Student: Our starting design is an 84-residue minibinder against MutT, a NUDIX-family 8-oxo-dGTP pyrophosphatase from Crossiella.

Target: MGDTPPRIRLSARLLVLDEQDRILLFHNRYGRTNERTCWSTPGGGVNDGEPLAEAAARELREETGLRVTAAEVGPVVATTSGRWTYSRTPTLATEYYFHLRVPAFTVDTTAQEAGELSHLLGHRWWPVAELGSIPAQVLPIGLAELLRALENGPPVEPITLTWFG

Binder: RDVYSDDPEDVAIARRLIDAYENGENPVVVDGYVYDMPNPFTDPDDGRRYYNVLVYPEDAPERAVVGFMDDARFAPRRLLASLR

The predicted pose of the binder on its target:
């Protein structure tokens, strides 16, 4: 029996807030037969050798049309790691979270029209105060608590979040 | 893929990082670069310990790249090359 290492997936995700203290979340289908749904942050896979902040900026542009620099994305503020089965492949996943505030903007999902849009149900700017009332799974786990912890700027060390699994 | 290196210098860096982490030293600064392992984990399926390693210049944390390391293999010089 060979000791094949698990597949590794690294993702950059963004806590994108507007000036009215609303956070941008996407509503997606997931699960083996797309039977589950969740609200989750913008973000996606980090390419080999790609700096995390550049990956975050790239994913934000691809998913929303908003253009920001890696410097505007700032430091990693939170991480989570866990095991996940992606396309029937066991995967060790780590997600790196960035936090930024931007003026409200109109989300442009046009660049998501390829295969990624087959899972996309919509997006919404949620008031942070309403996150506890969302009648569906919200990722990351503990999002409201995380956002409260970030109110006074980035932490000295990235916050470790509970993996949903 | 490019997550591993058998080069003796890369292996030595990996051992140094793991030893430092086990002694409560994280992050580690080597030659002006920060190596930060914020969330090591043990895969329950294979029992092996894994480290996601953030690597960035001390004065430019926004340039962080991520390497992946197990208990012996890491490719820090390839990551450093991507930072130049």

How does it sit?

Tutor: Every structure and outcome here comes from computation, not measurement. The binder lays its strands against the target, with F41 on target S81 and L92, V66 on target L10, L52 and Y96, and F68 on target I8. Binder N52 hydrogen-bonds to target T94, while binder D43 and D45 form salt bridges with target R83.

Student: Does editing the binder with V30→I + D45→E strengthen binding?

Tutor: Yes, predicted binding strengthens, and both edits carry forward. Strand position 30 has no stable target contact before or after. The longer loop residue E45 still lies against target R83 but loses the salt bridge. These contacts don't explain the gain, and neither edit can be credited alone.

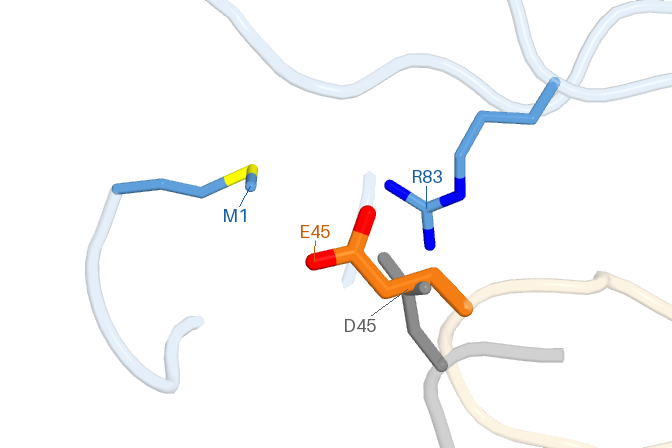
D45→E near target M1 and R83, with the old side chain gray, the new one orange and target residues blue. Here and below, any dashes link polar atoms that lie close in one sampled model; the description keeps to bonds found in a majority of the models.

Student: How does binding shift, if at all, with P76→A?

Tutor: It shifts sharply upward in the prediction, so A76 stays. Neither residue steadily touches the target, though binder D46 gains a salt bridge to target R83. Position 76 is in the second helix, which alanine may suit better than proline.

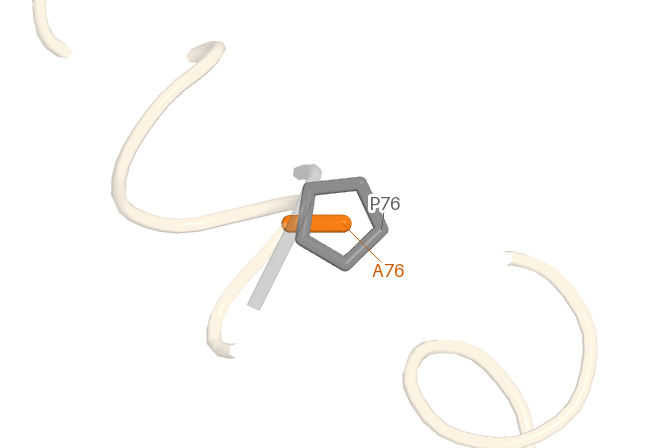
P76→A, with no target residue close enough to draw.

Student: Would you keep F41→N + D46→E or drop it?

Tutor: Drop it; predicted binding suffers badly. Binder F41 rested against target S81 and L92, and loop residue D46 paired with target R83, but the variant cannot be placed reliably. Trading a broad ring for a small amide may be the cost, though the edits aren't separated.

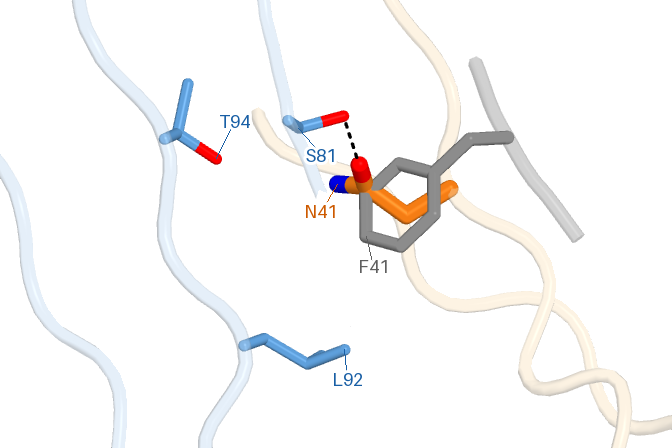
F41→N beside target S81, L92 and T94.

Student: Can N52→I out-bind the best design so far?

Tutor: No, it is predicted to fall far short. In the best design so far, this strand asparagine hydrogen-bonds to target S81 and T94. Isoleucine's side chain cannot make those bonds, which may be why the binder's placement becomes uncertain.

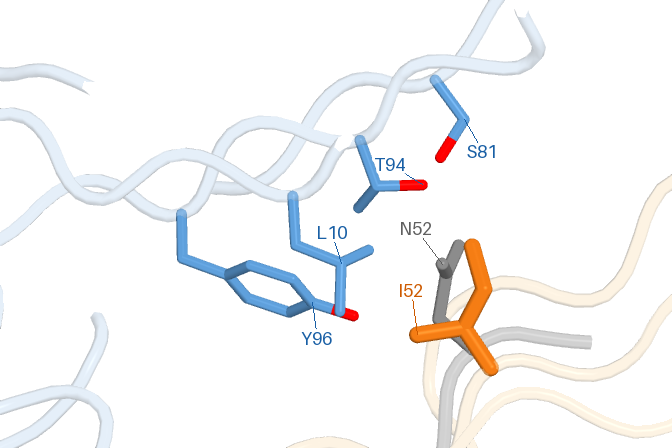
N52→I among target L10, S81, T94 and Y96.

Student: Does D36→N give better affinity?

Tutor: No, much poorer computed affinity. On the second strand, a like-charge encounter with target E157 becomes a hydrogen bond, which looks helpful and doesn't explain the result. Elsewhere, binder D46 loses its salt bridge to target R83.

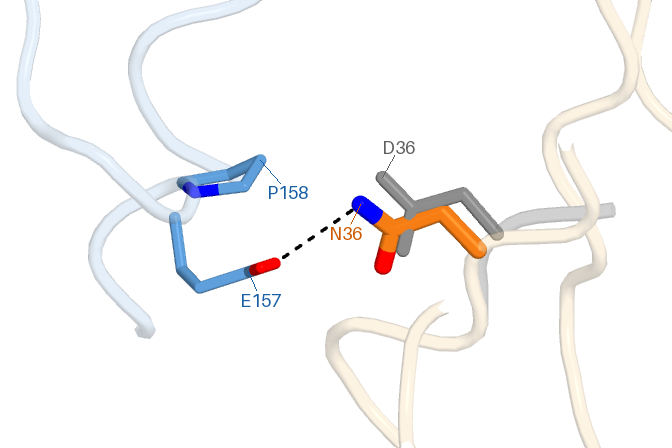
D36→N near target E157 and P158.

Student: Does E45→V strengthen binding?

Tutor: No, modelled binding gets weaker. Valine still touches target R83, but the neighbouring binder D46 loses its bridge to that arginine. Removing a negative charge may make this loop a poorer partner for it.

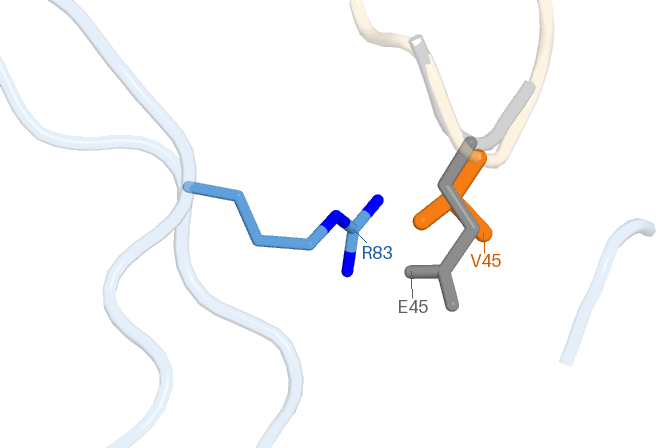
E45→V beside target R83.

Student: Which way, if any, does binding move with F41→L + V66→M?

Tutor: Steeply downward in the prediction, with no dependable arrangement of the complex. Leucine offers target S81 and L92 less surface than the ring did, while the longer methionine might crowd target L10, L52 and Y96. Either could be responsible.

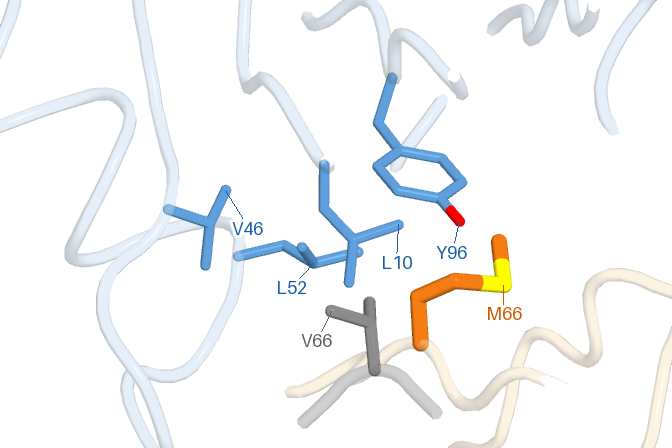
V66→M among target L10, V46, L52 and Y96.

Student: Would you keep or drop D2→S?

Tutor: Drop it; expected binding suffers. The edit removes a negative charge near the binder's N-terminus, but neither residue holds a target contact, so the contacts offer no explanation.

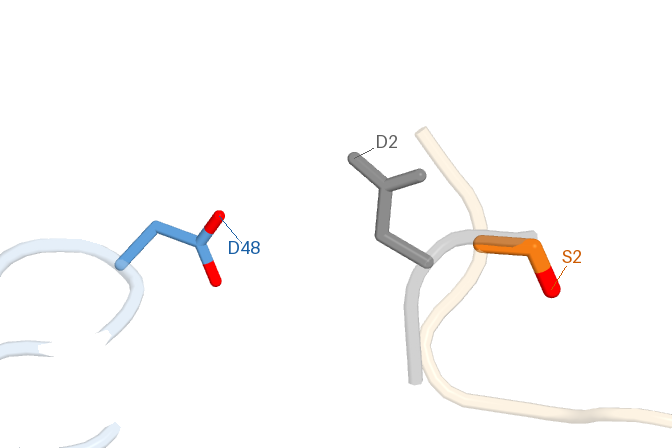
D2→S near target D48.

Student: Can F41→Y + V65→W beat the best design so far?

Tutor: No, it falls far short in the model, which finds no convincing fit. Tyrosine adds a hydroxyl to the ring facing target S81 and L92. Tryptophan adds considerable bulk where valine only grazed target G49, E50 and P51. Crowding at either site is plausible.

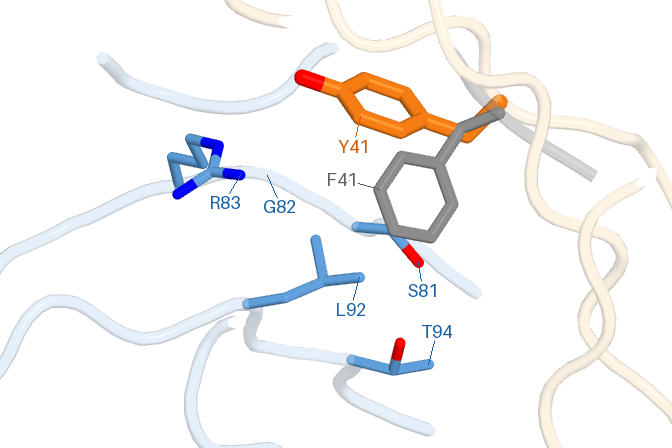
F41→Y beside target S81, G82, R83, L92 and T94.

Student: Does N52→W improve affinity?

Tutor: No, predicted affinity is poorer. The large ring spreads over target S81, L92, A93 and T94, but asparagine's hydrogen bonds disappear, as does binder D46's bridge to target R83. Added packing apparently cannot replace the polar pairing.

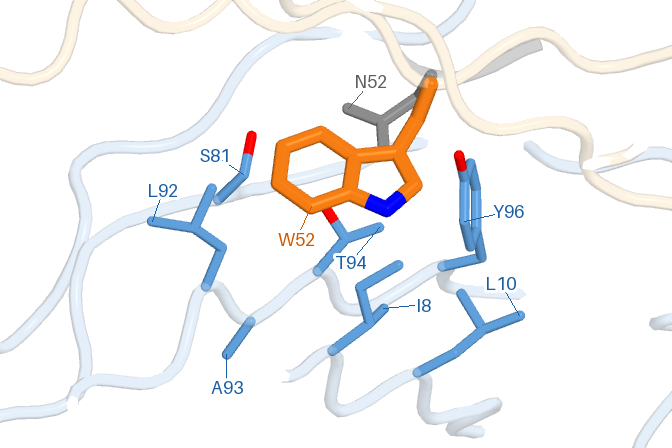
N52→W with nearby target residues including S81, L92, A93 and T94.

Student: Does D43→H + F68→E strengthen binding?

Tutor: No, computed binding gets much weaker, and the docking becomes unreliable. Histidine removes the acid that paired with target R83, while glutamate puts a charge where phenylalanine met the hydrophobic target I8 and L92. Both strand edits look costly, but their shares are unknown.

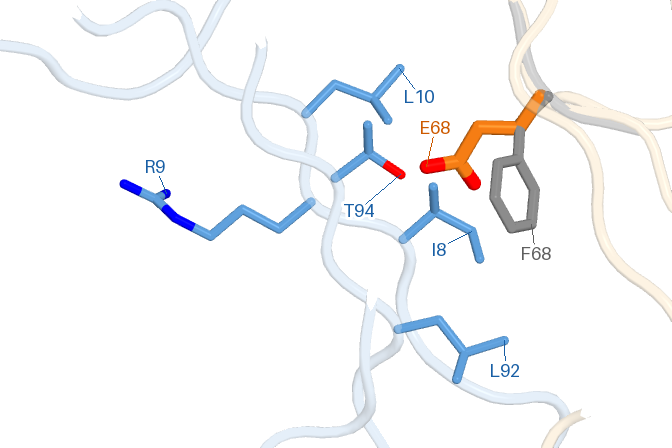
F68→E, laid onto the earlier design's pose, near target I8, R9, L10, L92 and T94.

Student: How does binding respond to N52→Q?

Tutor: It is predicted to drop sharply, with no trustworthy placement. Glutamine keeps the amide but extends it by one carbon. Together with the isoleucine and tryptophan trials, this suggests that bonding to target S81 and T94 needs both asparagine's polarity and its short reach.

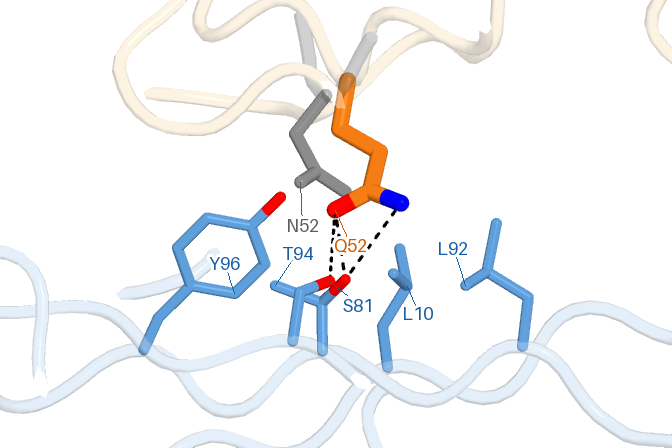
N52→Q among target L10, S81, L92, T94 and Y96.

Student: Is F41→Y + F68→I one to keep or drop?

Tutor: Drop it; modelled binding suffers greatly. Binder Y41 gains a hydrogen bond to the backbone of target R83, but the smaller I68 loses target L92 while retaining I8. The binder also loses the N52 bond to target S81 and the D46 bridge to target R83. The losses may outweigh the new bond, though neither edit is isolated.

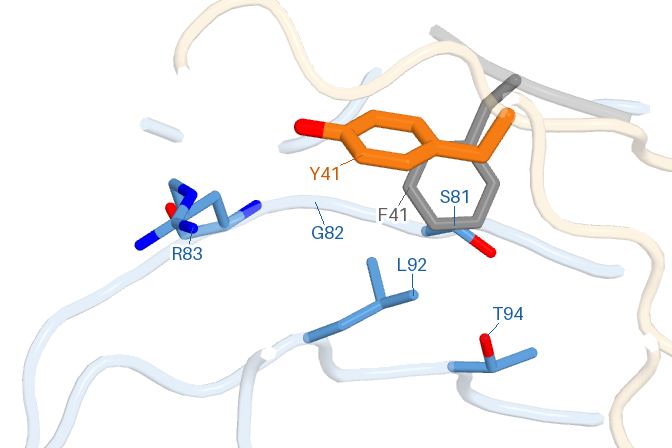
F41→Y near target S81, G82, R83, L92 and T94.

Student: Can V66→A out-bind the best design so far?

Tutor: No, the prediction is roughly a tie, so valine stays. Alanine keeps target L52 and Y96 but no longer reaches L10, while binder L54 picks up target V76. This strand position seems to tolerate a smaller side chain.

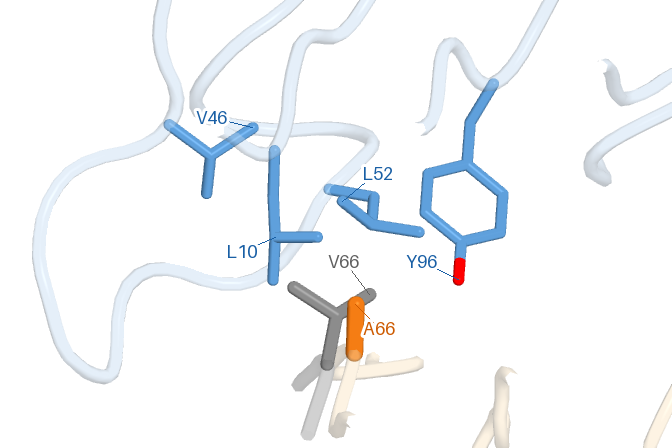
V66→A among target L10, V46, L52 and Y96.

Student: Does E62→D + A64→S give better affinity?

Tutor: No, far poorer predicted affinity. In this loop, the shorter D62 still brushes target A53 but no longer P51, and S64 preserves the backbone hydrogen bond with target L52. Such small changes don't account for so large a drop.

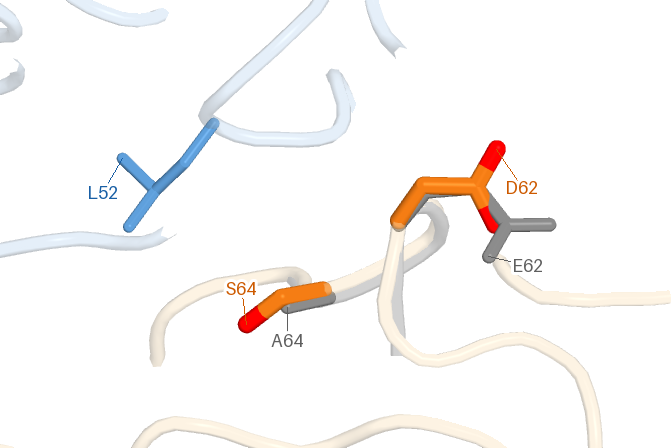
E62→D + A64→S near target L52.

Student: Does P38→V + D43→E tighten binding?

Tutor: No, it is expected to get much weaker. Valine meets target P158 as proline did. Binder E43 keeps the salt bridge to target R83 but lacks aspartate's contact with target L92. Length may matter as well as charge, although the valine could also be responsible.

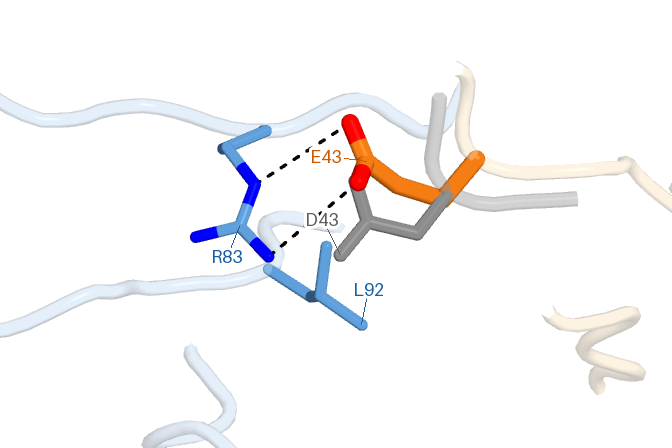
D43→E beside target R83 and L92.

Student: How does binding shift, if at all, with P38→L + V66→P?

Tutor: It shifts upward in the prediction, and both edits are kept. Binder position 38 trades target P158 for T79. Binder P66 retains target L10, L52 and Y96 and adds V46. Elsewhere, binder F41 gains target G82, while binder D46 loses its salt bridge. A snugger fit may explain the gain, but neither edit is tested alone.

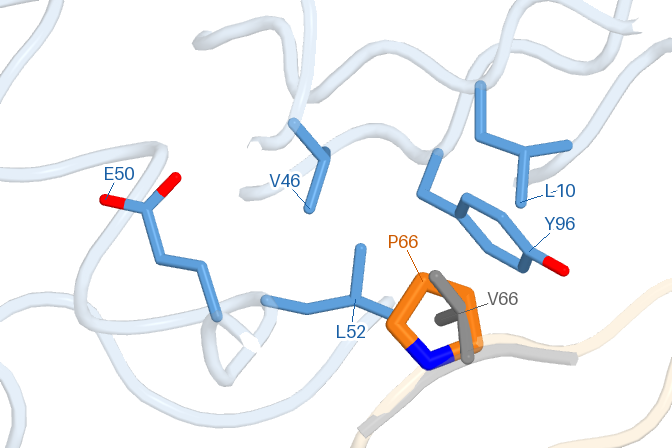
V66→P among target L10, V46, E50, L52 and Y96.

Student: Which design comes out best overall?

Tutor: The one carrying V30→I + P38→L + D45→E + V66→P + P76→A, which is predicted to bind far better than the start, with a confidently modelled interface.

Final binder: RDVYSDDPEDVAIARRLIDAYENGENPVVIDGYVYDMLNPFTDPEDGRRYYNVLVYPEDAPERAVPGFMDDARFAARRLLASLR

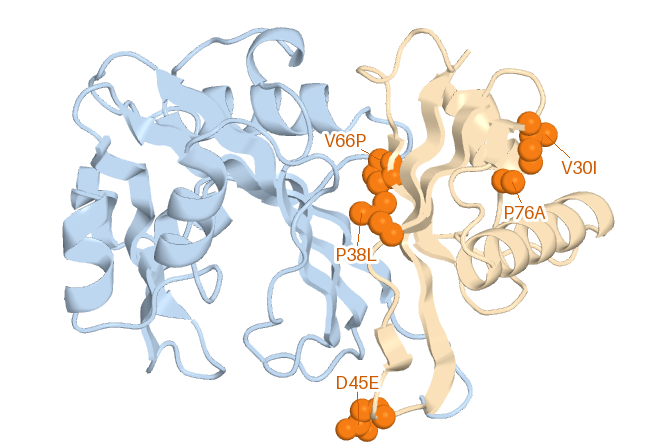
The final complex, with the target pale blue, the binder pale orange and side chains that differ from the start as orange spheres.

Student: What does this target want from a binder?

Tutor: The predictions favor a hydrophobic strand face with precisely placed polar groups. That means phenylalanine at binder 41 over target S81, G82 and L92, and at binder 68 over target I8, L10 and L92, although both were only edited alongside other positions. Binder 66 suits a compact nonpolar residue against target L52 and Y96.

They also favor asparagine at binder 52 for hydrogen bonding to target T94, and acidic D43 and E45 facing target R83. Away from the contacts, alanine is preferred to proline at binder 76.

The predictions argue against enlarging binder N52, stripping acids from the binder, or making its aromatic positions polar. They also caution against assuming that a conservative edit is harmless, or that an extra hydrogen bond means a better design.